# Side-chain replacements in a nanobody against a carboxypeptidase regulatory-like domain

The binder covered a patch of strands and flanking loops on a carboxypeptidase regulatory-like domain-containing protein from a Planctomycetales bacterium. The surface mixed aromatic and small nonpolar side chains with acidic and basic ones. All structures and changes in binding described here were computed, and none was measured.

Target sequence: MNQRAHRAWWCCVVVCLIASACGKAEYGEKGVVVRGRIVQNGEPLPLDRPDVGLGVVELKLIPQGANDPMDFASARGDGKFEFIGEGQGVKPGTYRLAVLHYKSGPGTDELQGKLDETNTQITLTVPADQMGDAYDAGDVELSEHLQ

Starting nanobody (126 residues): QVQLVESGGGSVQAGGSLRLSCAASGNTRSIIDVGWFRQAPGKEREGVAALRVKIDIPYYADSVKGRFTVSLDNAKNTVYLQMNSLKPEDTALYYCAADTNNSPFGSLDEKDYNYWGQGTQVTVSA

Folding the sequences together gives this model.
């Protein structure tokens, strides 16, 4: 297989995997970019050395009724996050939002799994009328969900 | 299914550098982590470094921190292991592995990785 055929195969496969089925509207199909900010009692979660990428808040977007995340994001020192799916956003619908607080980097979730993909009760509804655009979920206040 | 192919192994003198590549194909969107493992003769396979690919955050075993760097080339679906300041004790068969399960972030436990490459040999001479 020559380089052009192999690269075209890769691009087609990657695009098909991005679109979930080669040759369908999924290729180039727009979604909704989901933005927001993670806060606890109105403040971003504390992170050690976020300037050098040590501490991080990991976010997982899980379709309602599913167990596995469909997208991942990180929140930085200001708490802001953005889910872009495979680059053009996520499908409209209802999702659970998992939040893992790695204050000092990988290993220890300071929330002790209380908002992980198994336990989180945080939901986000991504509106269908924002296809090809962005949706701002605003501040996601964790204190209401840690009880 | 995910397929992983390692390349870039070889022989080098102590203090030298090598870059390993892990090319992924198949259902690459399902990959959550890509890990690098190694097995020296007579030793158990051990985790060396990994990358949570969706958020591009690496993590390392203590024995390689500061010497090894993991990076991602999304356009090529390839994860690299840059190995600098190599020592004879780095001599091993190096494996690339992928985790498509929802395992905890920061794991270098081989049991959390469900797809494996064939391995590439790294030999560091004194």
């Amino acid at each position: 297989m020559n380089q052009r055929a192999h690269r075209a195969w890769w691009c087609c496969v990657v695009v098909c995997l991005i679109a979930s089925a080669c040759g369908k509207a999924e290729y180039g199909e727009k979604g909704v970019v989901v933005r927001g900010r993670i806060v606890q009692n109105g403040e971003p979660l504390p992170l050690d050395r976020p300037d050098v990428g040590l501490g991080v808040v990991e976010l997982k977007l899980i379709p309602q009724g599913a167990n596995d995340p469909m997208d991942f994001a990180s929140a930085r020192g200001d708490g802001k996050f953005e889910f872009i799916g495979e680059g053009q956003g996520v499908k409209p619908g209802t999702y659970r939002l998992a939040v893992l607080h790695y204050k000092s980097g990988p290993g220890t979730d300071e929330l002790q799994g209380k908002l992980d993909e198994t336990n989180t009760q945080i939901t986000l509804t991504v509106p269908a009328d924002q296809m090809g655009d962005a949706y701002d979920a605003g501040d996601v206040e964790l204190s209401e969900h840690l009880q | 299914q995910v397929q992983l192919v390692e390349s870039g192994g070889g022989s080098v003198q102590a203090g030298g550098s090598l870059r390993l590549s892990c090319a992924a194909s198949g259902n690459t969107r399902s990959i959550i982590d890509v890990g690098w493992f190694r097995q020296a003769p007579g030793k158990e396979r051990e985790g060396v470094a990994a990358l949570r690919v969706k958020i591009d955050i690496p993590y390392y075993a203590d024995s390689v921190k500061g010497r090894f760097t993991v990076s991602l080339d999304n356009a090529k679906n390839t994860v690299y292991l840059q190995m600098n300041s190599l020592k004879p004790e780095d001599t091993a068969l190096y494996y690339c592995a992928a985790d498509t399960n929802n395992s905890p972030f920061g794991s270098l436990d081989e049991k959390d990785y469900n797809y494996w490459g064939q391995g590439t040999q790294v030999t560091v001479s004194a």

Numbering runs sequentially along each chain and follows no antibody scheme. Each trial was made on the working design, the best so far, and compared with it.

## Trial 1: I55L

Predicted affinity with I55L was about unaltered. Leucine at this CDR2 position packed against target E58, F72 and A73, as isoleucine had, suggesting that either shape of this greasy side chain fitted. Elsewhere, binder R52 gained packing against target E58, while binder I57 lost target V56. Isoleucine was retained.

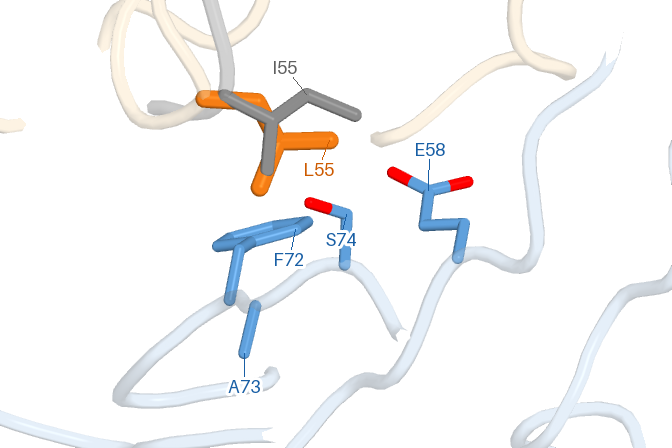
I55L beside target E58, F72, A73 and S74, with the old side chain gray, the new one orange and the target's residues blue. Dashes in these pictures mark polar contacts in a single prediction; some don't hold up in repeat predictions, and the text doesn't count them.

## Trial 2: I55V

The takeaway for I55V was that modelled binding deteriorated. The variant could not be placed reliably on the target. Valine, one carbon shorter, probably filled the space beside target F72 and A73 less well, and it was dropped.

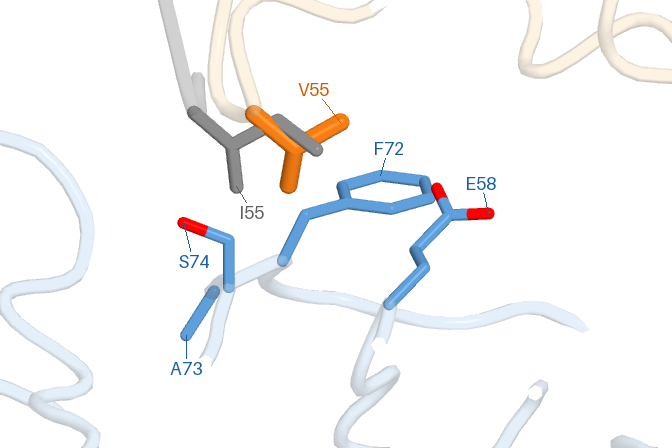
I55V with target E58, F72, A73 and S74.

## Trial 3: I55T

The binder was changed by I55T, and a large predicted impairment followed. No dependable pose emerged. Threonine is about valine's size but carries a hydroxyl, so polarity against target F72 and A73 may have compounded the lost bulk. Isoleucine stayed.

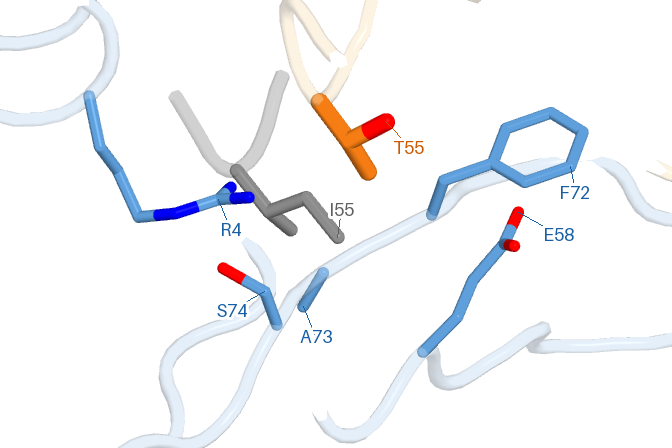
I55T with target E58, F72, A73 and S74.

## Trial 4: N102Y

The N102Y change hurt computed binding and was discarded. The CDR3 asparagine had hydrogen-bonded to target K60 and E117 and packed against P69; the tyrosine variant's placement was uncertain. A compact amide can both donate and accept hydrogen bonds, and the long ring plausibly could not serve the same partners.

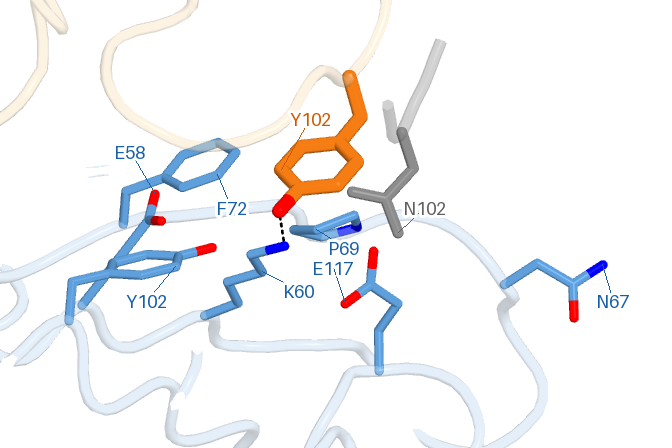
N102Y near target K60, P69 and E117.

## Trial 5: D33S

D33S, in CDR1, tended to worsen predicted binding and was not kept. The aspartate had made no persistent contact with the target, and the serine variant had no trustworthy pose. The contacts did not explain the loss.

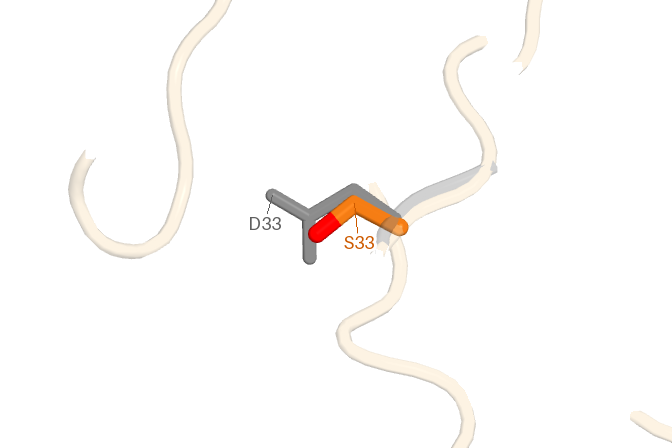
D33S laid onto the earlier pose, with no target residue close enough to draw.

## Trial 6: N27I/I55V

N27I/I55V pushed modelled binding downward. Binder N27, in CDR1, had no lasting target contact, whereas I55 had lain against target E58, F72 and A73. The variant's position was unresolved. I55V alone had also lost ground, so N27I offered no evident rescue, and neither was adopted.

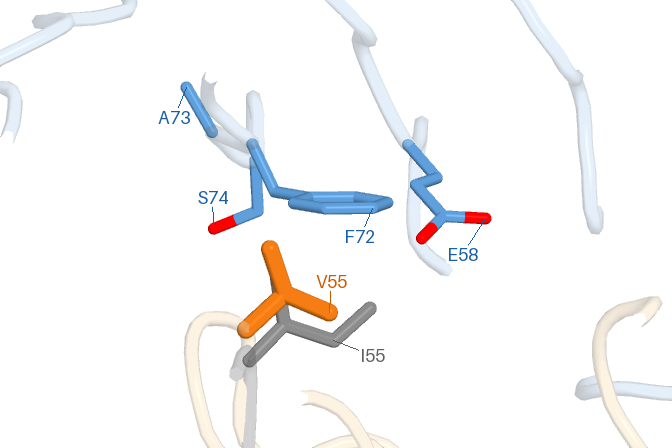
I55V with target E58, F72, A73 and S74.

## Trial 7: I32V/I55R

Computed affinity with I32V/I55R was compromised. Both isoleucines, one in CDR1 and one in CDR2, had packed against target F72, and the variant gave no reliable pose. Shortening one and charging the other may have stripped that ring of nonpolar cover, though their effects could not be separated. The pair was rejected.

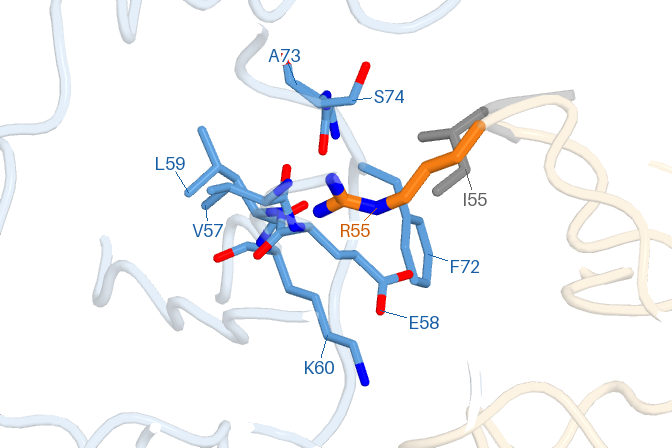
I55R laid onto the earlier pose, with target E58, K60, F72 and A73.

## Trial 8: R29N/F105Y

For R29N/F105Y, the takeaway was improved predicted binding. In CDR1, arginine had packed against target E86 and formed a salt bridge with it, whereas asparagine only grazed it. In CDR3, tyrosine kept phenylalanine's packing against target Y102 and P106 and also reached V56.

The wider ring contact may have helped, but neither replacement was tried alone. The pair could evidently spare the salt bridge, and both entered the working design.

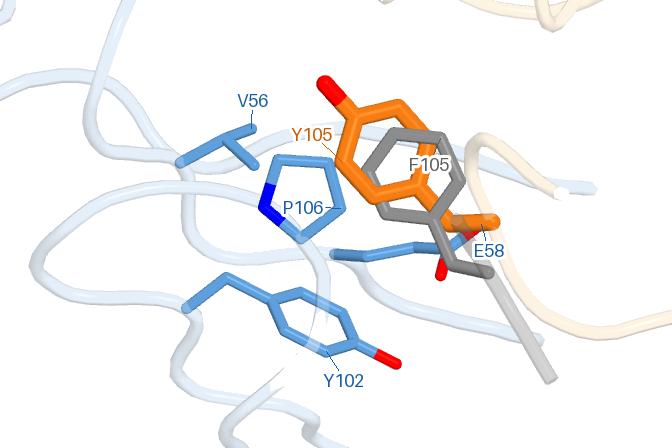
F105Y with target V56, E58, Y102 and P106.

## Trial 9: I55R/I57T

The double replacement I55R/I57T brought a severe computed impairment. In CDR2, I55 had rested on target F72 and A73, and I57 on V56. No convincing pose remained. Making both nonpolar contacts charged or polar was a likely cause, and both isoleucines stayed.

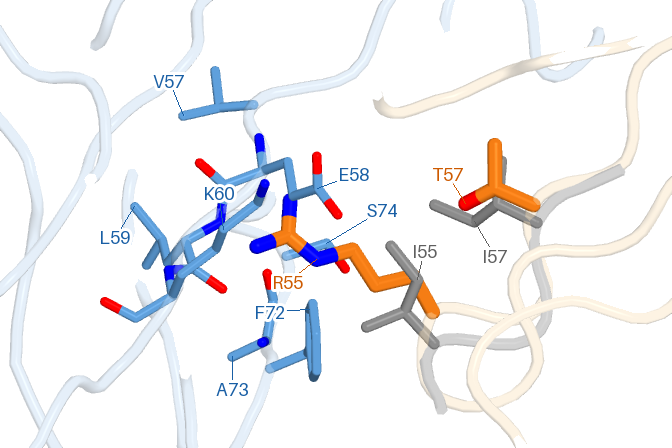
I55R/I57T laid onto the earlier pose, with target E58, K60, F72 and A73.

## Trial 10: K54F/Y59H

The K54F/Y59H change badly hurt predicted binding and was set aside. These CDR2 residues had packed against the target, K54 on F72 and Y59 on P106, and the variant could not be positioned with confidence. Swapping a flexible, charged chain for a rigid ring, or shrinking the ring against proline, could have been responsible.

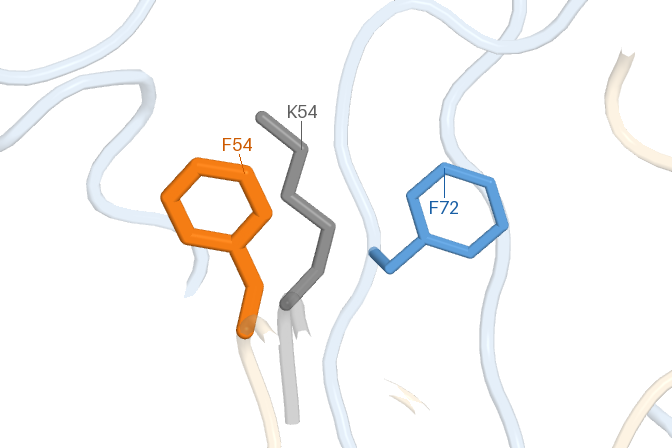
K54F laid onto the earlier pose, beside target F72.

## Trial 11: R52L

R52L greatly worsened modelled binding. The CDR2 arginine had formed a salt bridge with target E58 while sitting near the like charge of K60. The leucine variant had no dependable pose, perhaps because it left the E58 carboxylate without a polar partner. Arginine was retained.

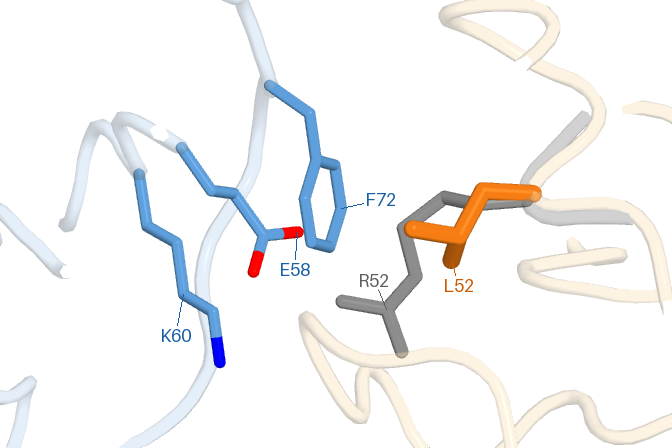
R52L laid onto the earlier pose, with target E58, K60 and F72.

## Trial 12: R52M

R52M drove predicted binding far downward, again with no settled pose. Methionine is closer to arginine in length and flexibility, but offers target E58 no hydrogen-bond donor. Removing the repulsion from target K60 apparently did not compensate, and the replacement was dropped.

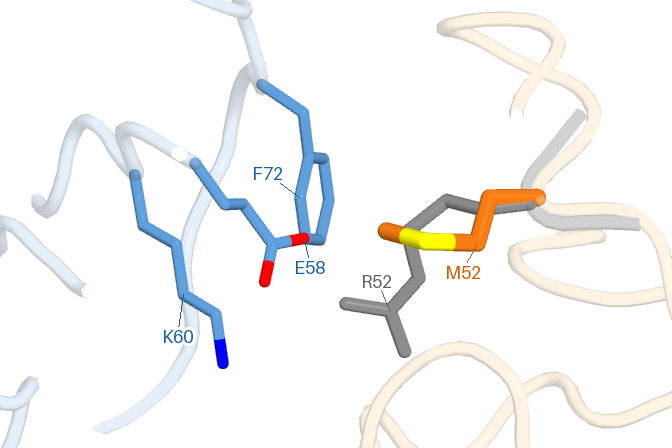
R52M laid onto the earlier pose, with target E58, K60 and F72.

## Trial 13: K54R/Y59T

Predicted affinity with K54R/Y59T was heavily compromised. The original contacts were with target F72 and P106, respectively, and the variant's pose was uncertain. Arginine preserved the charge, which cast suspicion on the loss of the tyrosine ring, although neither replacement was isolated. Neither was kept.

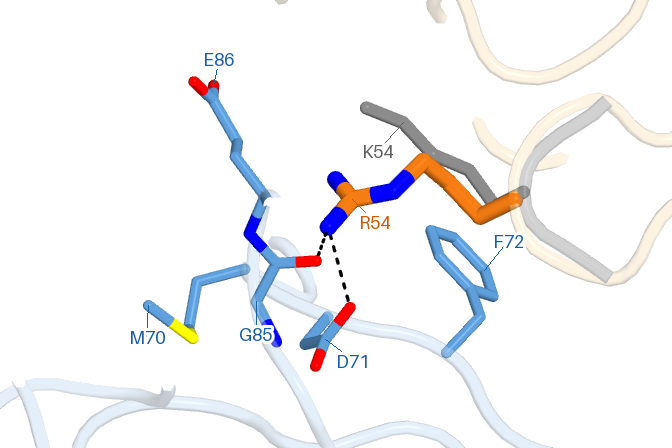
K54R with target M70, D71, F72, G85 and E86.

## Trial 14: I57W

The takeaway for I57W was better computed binding. Isoleucine had packed only against target V56. Tryptophan kept that contact, extended across target Y102, G105 and P106, and hydrogen-bonded to the backbone of target G53 and L54. Its broad ring and polar NH appeared to suit a nonpolar patch edged by exposed backbone.

The pose shifted, and binder Y105 gave up target V56 and Y102. W57 joined the working design.

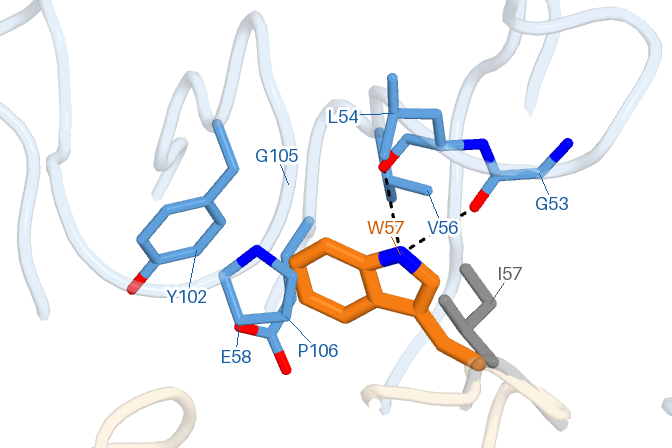
I57W with target G53, L54, V56, Y102, G105 and P106, the old binder laid onto the new pose.

## Trial 15: R52H

The binder was changed by R52H, and a predicted enhancement followed. Histidine replaced the salt bridge to target E58 with a hydrogen bond and added packing against F72. The pose shifted, and binder K54 gained a salt bridge with target E86.

Unlike leucine and methionine, which were tried before W57 was present, histidine could still donate a hydrogen bond. Being mostly neutral, it probably also eased repulsion from target K60. H52 was carried forward.

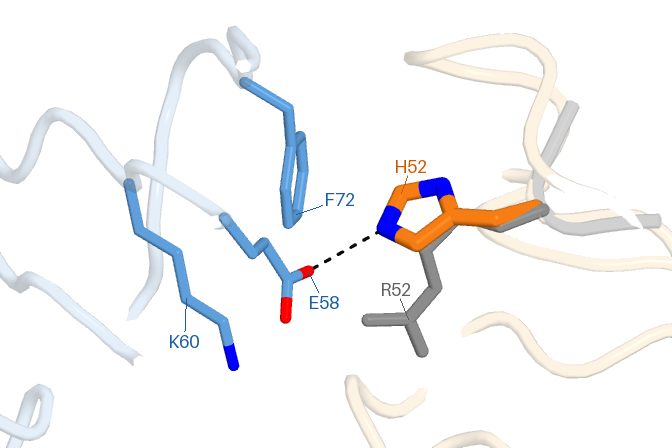
R52H with target E58, K60 and F72.

## Trial 16: I55D

The I55D change sharply hurt modelled binding. By then, isoleucine packed against target E58, F72, A73 and S74, with a backbone hydrogen bond to R76. The aspartate variant had no reliable pose, plausibly because it lost nonpolar packing and put a negative charge beside E58. Isoleucine stayed.

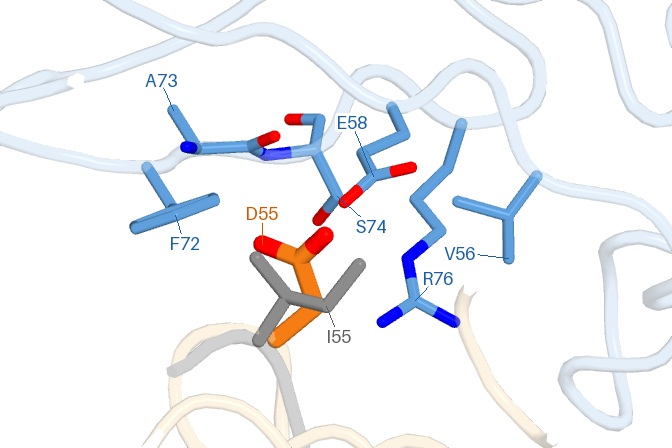
I55D laid onto the earlier pose, with target E58, F72, A73, S74 and R76.

## The resulting design

The best design carried R29N/R52H/I57W/F105Y. It was predicted to bind far better than the start, with a confidently modelled interface.

Final sequence: QVQLVESGGGSVQAGGSLRLSCAASGNTNSIIDVGWFRQAPGKEREGVAALHVKIDWPYYADSVKGRFTVSLDNAKNTVYLQMNSLKPEDTALYYCAADTNNSPYGSLDEKDYNYWGQGTQVTVSA

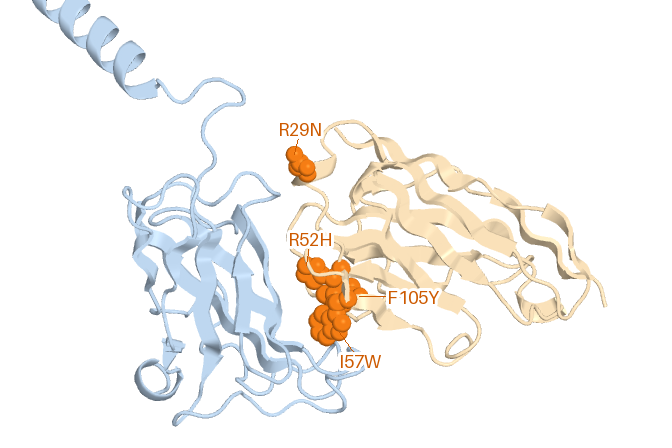
The final complex, with the target pale blue, the binder pale orange and side chains that differ from the start as orange spheres.

## What this target wants

CDR2 carried most of the interface. The predictions favored isoleucine or leucine at binder position 55, against target F72 and A73, and tryptophan at 57, spanning target V56, Y102 and P106. At binder position 52 they favored a hydrogen-bond donor for target E58, with histidine ahead of arginine. At 102, asparagine suited target K60 and E117. Binder N29 and Y105 were supported only as a pair, and the case for keeping I32, K54 and Y59 rested on double replacements.

The predictions argued against smaller, polar or charged side chains at binder position 55, nonpolar ones at 52 and tyrosine at 102. They also favored keeping binder D33, despite its lack of a steady target contact.